Side-chain swaps in a minibinder against a phage PVL protein

The target was a phage PVL protein from Bacilli, possibly a single domain of it. Its site was an exposed β-strand with the neighbouring loops and hydrophobic surface.

Target sequence: MAKIKRKVEMTLPKLIEWAWENEVSDKAFYSNLDGGSVYFDKIQNLSIEHEIAINETFTVEIEEEIMKETEIPKLVSINRNNLNEVNINFNCSIRQFLYRSDYNYYILNDDDTMTLIWKDGAMVDD

Starting binder sequence: SSERPQISLRIELPPDTKFQVVGIKVERLPSRNGKERYRIRLRLEDPDGEEIEEVFVVDENEEETVSITPEQ

The first strand of the 72-residue binder paired with the target's N84–I88 stretch, while its second lay against target V76, I88, L108 and M114. Nothing was measured: structures were predicted, and each effect was inferred from how the model rated the interface. Every candidate was made from and compared with the reference, the best design up to that point. All swaps were in the binder.

1. V21I and V26A altered the second strand, where V21 rested on target M114 and V26 only grazed the target. Predicted binding was weaker, and the starting design remained the reference. I21 leaned on target V86 instead, and binder I24 lost its backbone hydrogen bond to target D112, suggesting a less well-seated second strand.

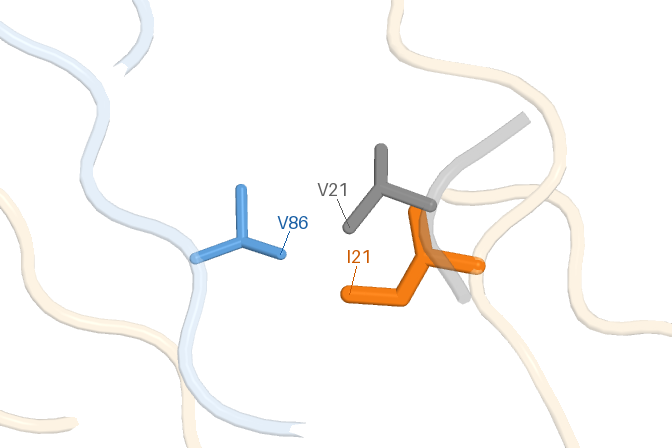
V21I near target V86, with the old side chain gray, the new one orange and target residues blue. Each close-up shows one of several predicted models, with close polar atoms joined by dashes; some don't hold up in repeat predictions, and the text doesn't count them.

2. I7V and S8W changed the first strand. I7 had paired with target I88 and packed against I88 and F90, while S8 hydrogen-bonded to target N87. The swaps were predicted to destabilize the complex greatly and were dropped. No reliable pose emerged; reduced hydrophobic cover or crowding by tryptophan could have been responsible.

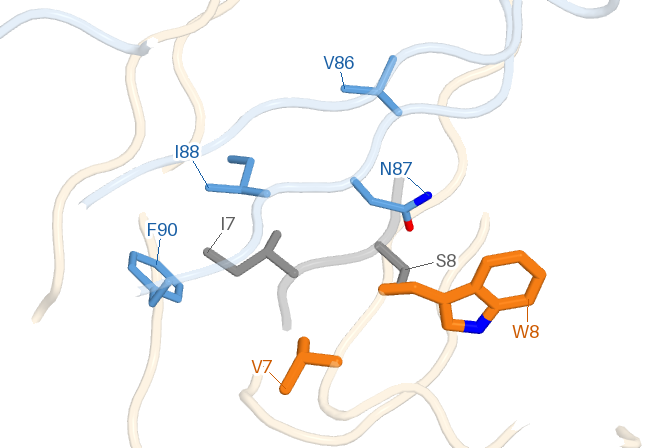
I7V and S8W beside target V86, N87, I88 and F90.

3. R4K and F19Y lay in loops. R4 had formed a salt bridge with target E71 and hydrogen bonds to target Q96 and the N91 backbone; F19 brushed target L83. Predicted affinity was essentially unchanged, so the reference stood. K4 kept the E71 and N91 bonds, and its new packing on N91 and C92 may have offset the lost Q96 bond. Y19 made no lasting contact.

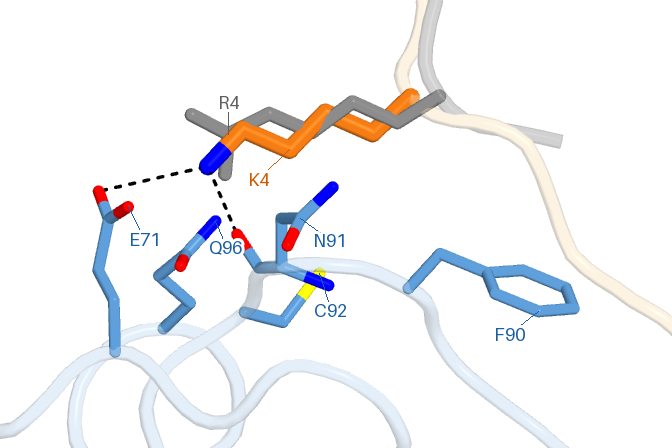
R4K among target E71, N91, C92 and Q96.

4. I7F and S8T replaced the isoleucine lying on target I88 and F90 and the serine bonded to target N87. Predicted binding was stronger, and this candidate became the reference. The strand slid by two residues: F7 paired with and packed on target F90, T8 hydrogen-bonded to target N89, and binder L9 and I11 now paired with target I88 and V86. Binder R4 gave up its bonds to target E71 and Q96. Aromatic packing and threonine's preference for strands may both have favored the new register.

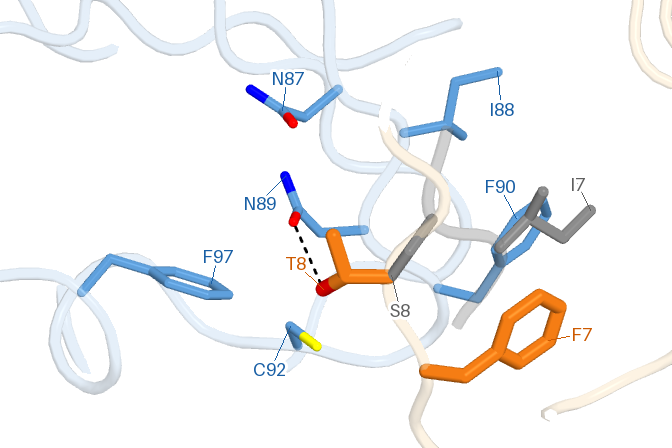
I7F and S8T along target N87, I88, N89 and F90.

5. I11Q and E12K came next. I11 had paired with target V86 and packed on I88, whereas E12 scarcely reached target N84. Predicted affinity was much lower, and the reference was retained. The model found no dependable pose. A polar amide plausibly suited the hydrophobic V86–I88 surface poorly, although the lysine may have contributed.

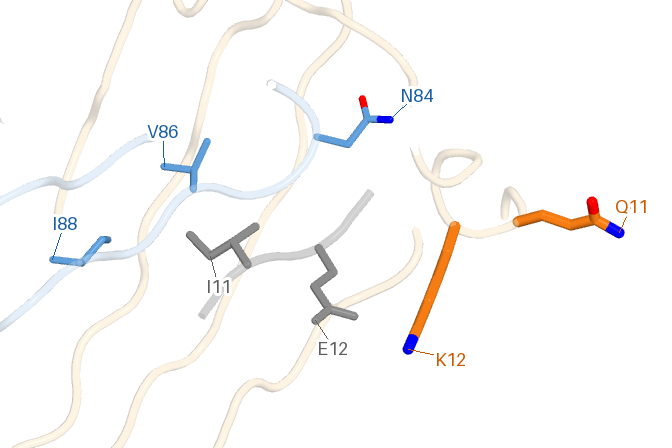
I11Q and E12K near target N84, V86 and I88.

6. S1Y changed a terminal residue with no stable contact, and I24T one that packed on target V76 and L108. Binding was predicted to be far weaker, and neither was kept. The binder could not be placed with confidence. The likelier cause was the smaller, polar threonine facing a hydrophobic patch.

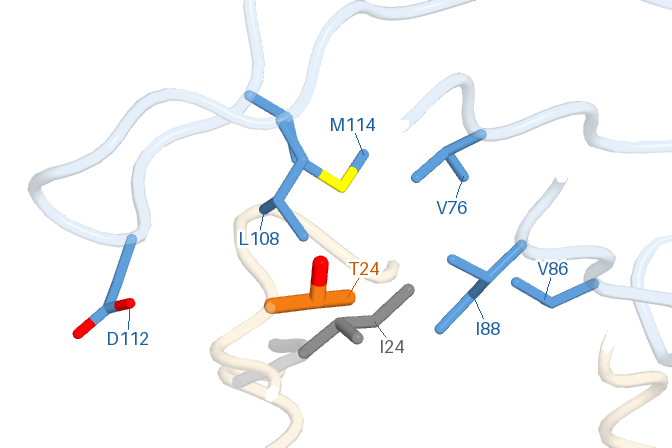
I24T facing target V76, I88, L108 and M114.

7. R4V and P15F altered the loops flanking the first strand. R4 had rested on target N91, and the P15 backbone had hydrogen-bonded to target N84. The pair was predicted to destabilize the complex strongly and was discarded. V4 still packed on N91, but F15 hardly met N84, and binder Q6 lost a hydrogen bond to target E71. Both ends of the strand may have loosened.

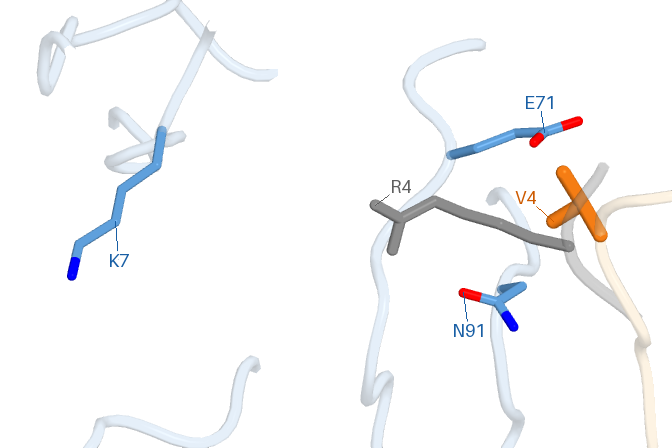
R4V near target K7, E71 and N91.

8. L9Y and E12P replaced a leucine paired with target I88 and a glutamate just within reach of target N84. Predicted binding was much weaker, leaving the reference in place. Y9 kept the pairing, but binder L13 lost its backbone bond to N84. Proline lacks an amide hydrogen and restricts the backbone, so it probably disturbed the strand's end.

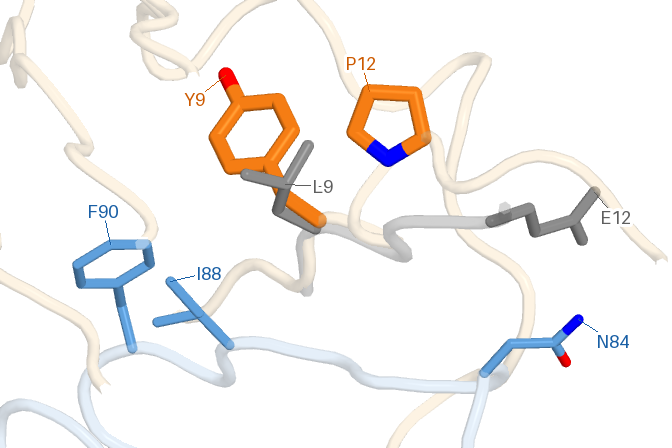
L9Y and E12P beside target N84, I88 and F90.

9. R10N was combined with I11L. R10 had formed a salt bridge with target E85 and a hydrogen bond to N87, despite lying near the like-charged target R100; I11 packed on target I88. Predicted affinity fell sharply, and both swaps were dropped. L11 packed on target V86 and I88, but N10 made only glancing contact, and binder P14 and P15 lost their bonds to target N84. The short, neutral asparagine presumably could not replace arginine's polar contacts.

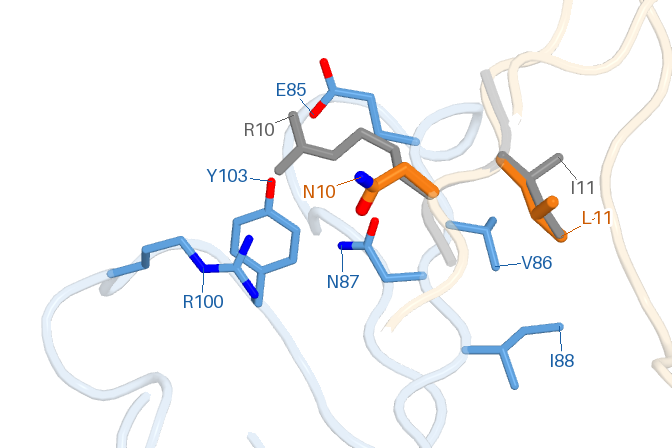
R10N and I11L near target E85, V86, N87, I88 and R100.

10. I11V and I40V shortened two isoleucines, in the first and third strands, that both packed on target I88. The candidate was predicted to bind far more weakly and was set aside. V11 kept its backbone pairing, but neither valine packed well on I88. Binder L9 and I24 moved against that residue, apparently without making up the loss.

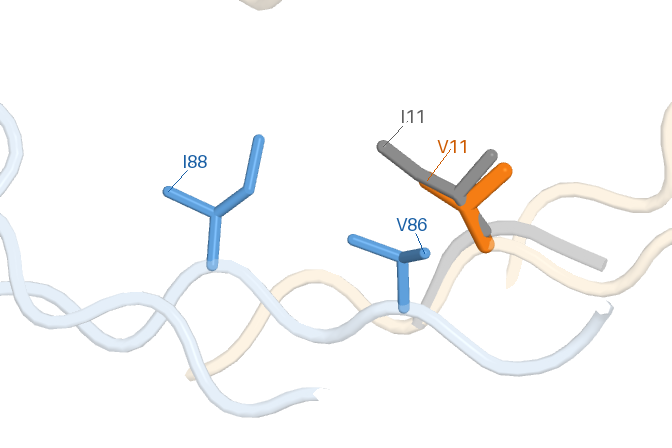
I11V beside target V86 and I88.

11. L9F and R10Y put aromatic rings in place of the leucine paired with target I88 and the arginine bonded to target E85 and N87. A large destabilization was predicted, so the reference stayed. F9 paired with target V86 instead, and Y10 merely packed on E85. The altered register, the missing salt bridge and lost bonds to target E71 and N84 may all have mattered.

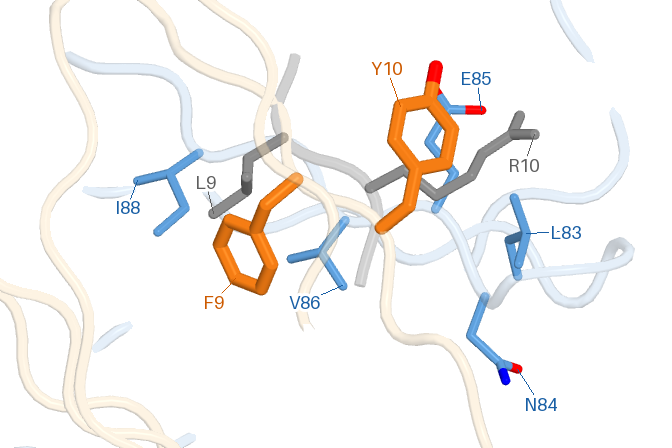
L9F and R10Y along target N84, E85, V86 and I88.

12. P5K and E12R replaced a proline whose backbone bonded to target N91 and the glutamate that skimmed target N84. The swaps were predicted to stabilize the complex, and both entered the reference. K5 kept the backbone bond. R12 packed on target E85 and hydrogen-bonded to N87 and the V86 backbone, while binder R10 released E85 and N87. Arginine probably suited the acidic neighbourhood better than glutamate, though its effect was not separated from that of K5.

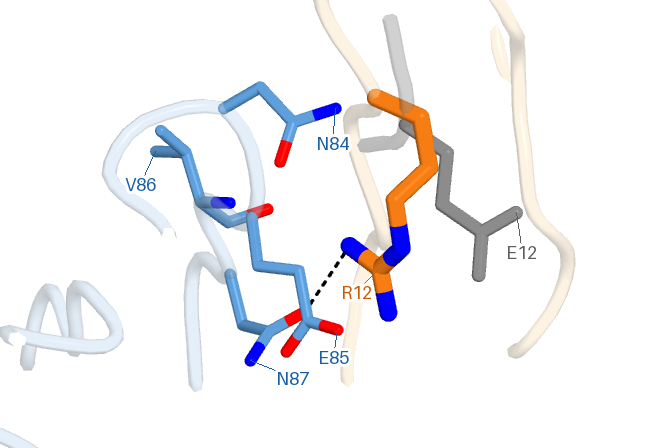
E12R beside target N84, E85, V86 and N87.

13. Q6N and L13I flanked the first strand. Q6 now hydrogen-bonded to target Q96 and the N91 backbone, and L13 paired with and packed on target N84. Predicted affinity was lower, and the reference was unchanged. I13 preserved leucine's contacts. N6 packed on target N91 and C92 but made neither hydrogen bond, likely because it was a methylene too short.

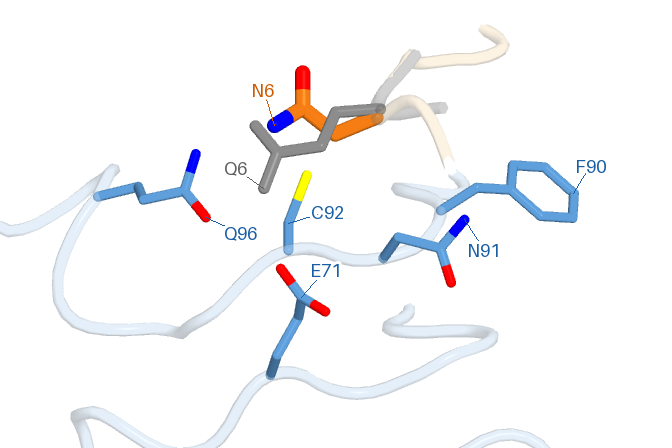
Q6N near target E71, N91, C92 and Q96.

14. K18E and S67P changed loop residues with no persistent target contact. Predicted binding stayed about the same, and neither was adopted. The new residues also stayed clear of the target, which probably explained the tolerance of a charge reversal and a proline.

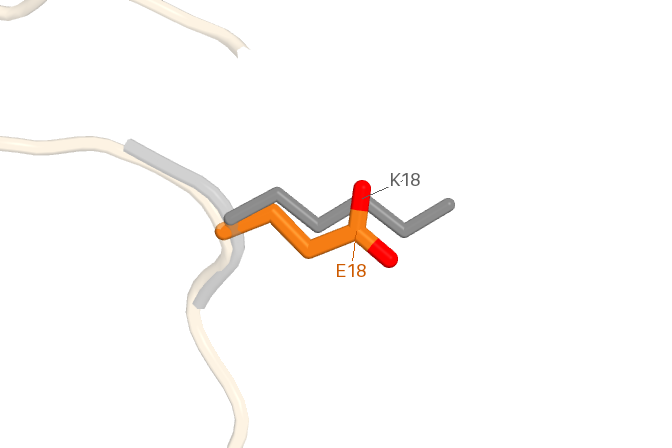
K18E, with no target residue close enough to be drawn.

15. I11L and L13I exchanged isomers at positions packing on target V86 and I88, and on target N84, respectively. The exchange was predicted to destabilize the complex and was not carried forward. Both residues kept their contacts, which therefore offered no explanation. The preference of β-branched isoleucine for strands may have mattered at position 11.

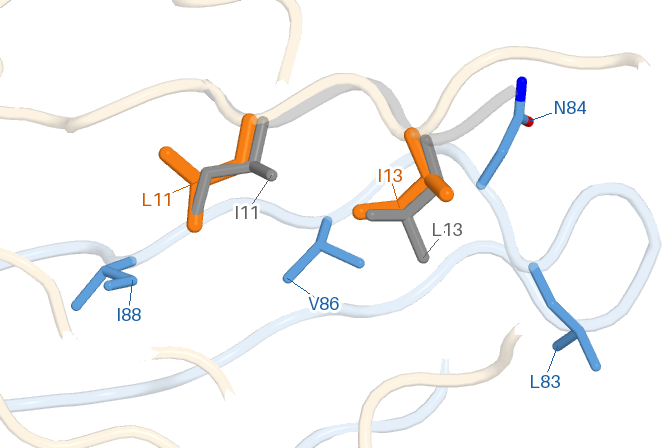
I11L and L13I near target L83, N84, V86 and I88.

16. L13I was paired with Y38F. L13 lay on target N84, while Y38, in the third strand, no longer made steady contact. Predicted affinity was comparable, and the reference was kept. I13 held the same contacts, F38 packed on target F90, and binder Q20 met target L83. Both swaps seemed tolerated, unless their effects cancelled.

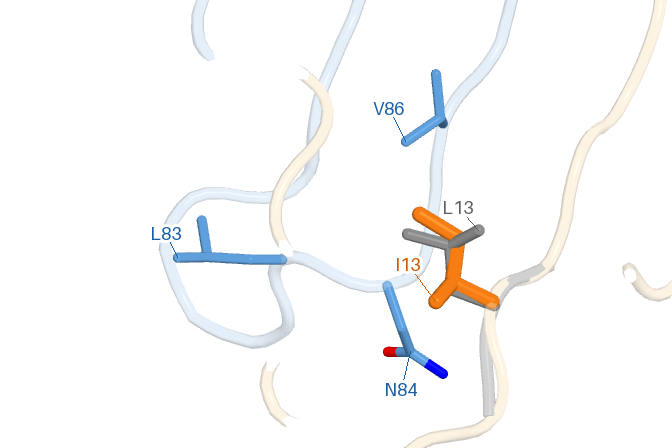
L13I beside target L83, N84 and V86.

17. I11Y and R43Y replaced the isoleucine on target V86 and I88 and an arginine at the fringe of target D112 and T113. Much weaker binding was predicted, and both were dropped. Y43 made no sustained contact. Y11 touched V86 but lost its backbone pairing, and binder R12 lost its hydrogen bonds, suggesting that the bulky ring pushed the strands apart.

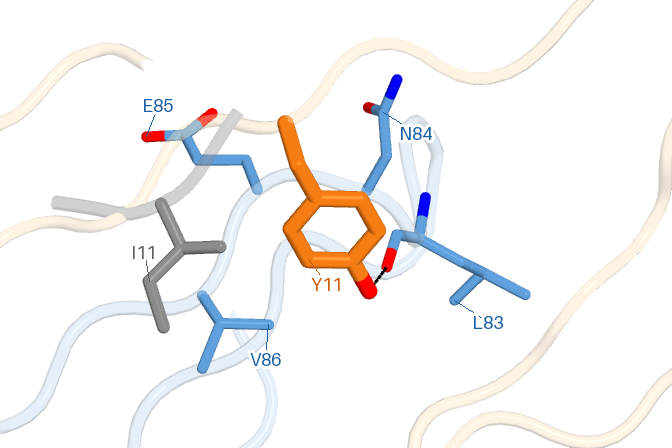
I11Y near target L83, N84, E85 and V86.

18. R12Q and L13I altered the arginine bonded to target V86 and N87 and the leucine on target N84. Predicted affinity was lower, so the reference held. Q12 still packed on target E85 but made neither hydrogen bond, and I13 lost a bond to N84. Since L13I had been tolerated in candidate 16, losing arginine's reach and charge was the likelier cause.

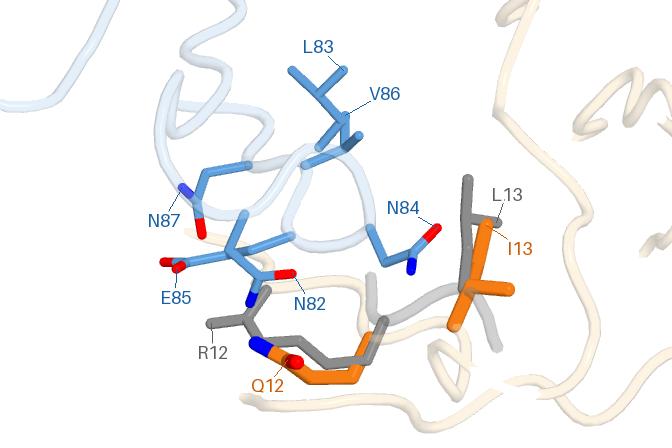
R12Q and L13I along target N84, E85, V86 and N87.

Candidate 12, carrying P5K, I7F, S8T and E12R, was the best overall. Its interface was modelled with confidence, and its predicted binding was far stronger than that of the starting design.

Final binder sequence: SSERKQFTLRIRLPPDTKFQVVGIKVERLPSRNGKERYRIRLRLEDPDGEEIEEVFVVDENEEETVSITPEQ

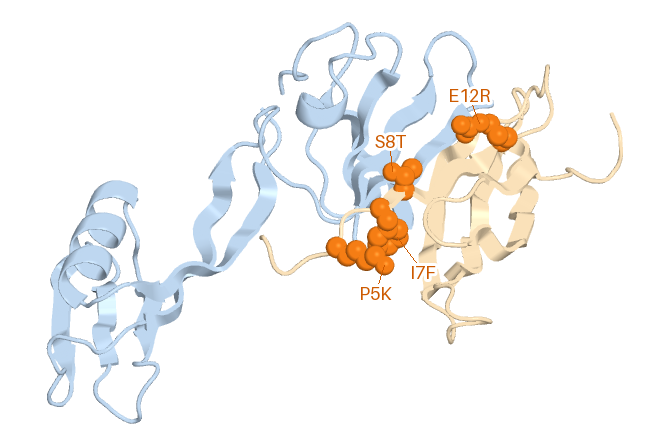
The final complex, with the target pale blue, the binder pale orange and side chains that differ from the start as orange spheres.

The predictions favored a binder strand whose positions 7, 9, 11 and 13 paired with target F90, I88, V86 and N84. Because swaps came in pairs, individual preferences remained inferences. The favored hydrophobic side chains were phenylalanine at 7, leucine at 9 and isoleucine at 11, supported by I24 on target V76, I88, L108 and M114, and by V21, V26 and I40. The polar side was best served by glutamine at 6 reaching target Q96, threonine at 8 bonding to target N89, and arginine at 12 beside target E85 and N87. The predictions argued against polar, smaller, bulkier or differently branched residues at 11, a polar residue at 24, aromatic rings at 9, proline within the pairing strand, and shorter side chains at 6 or 12.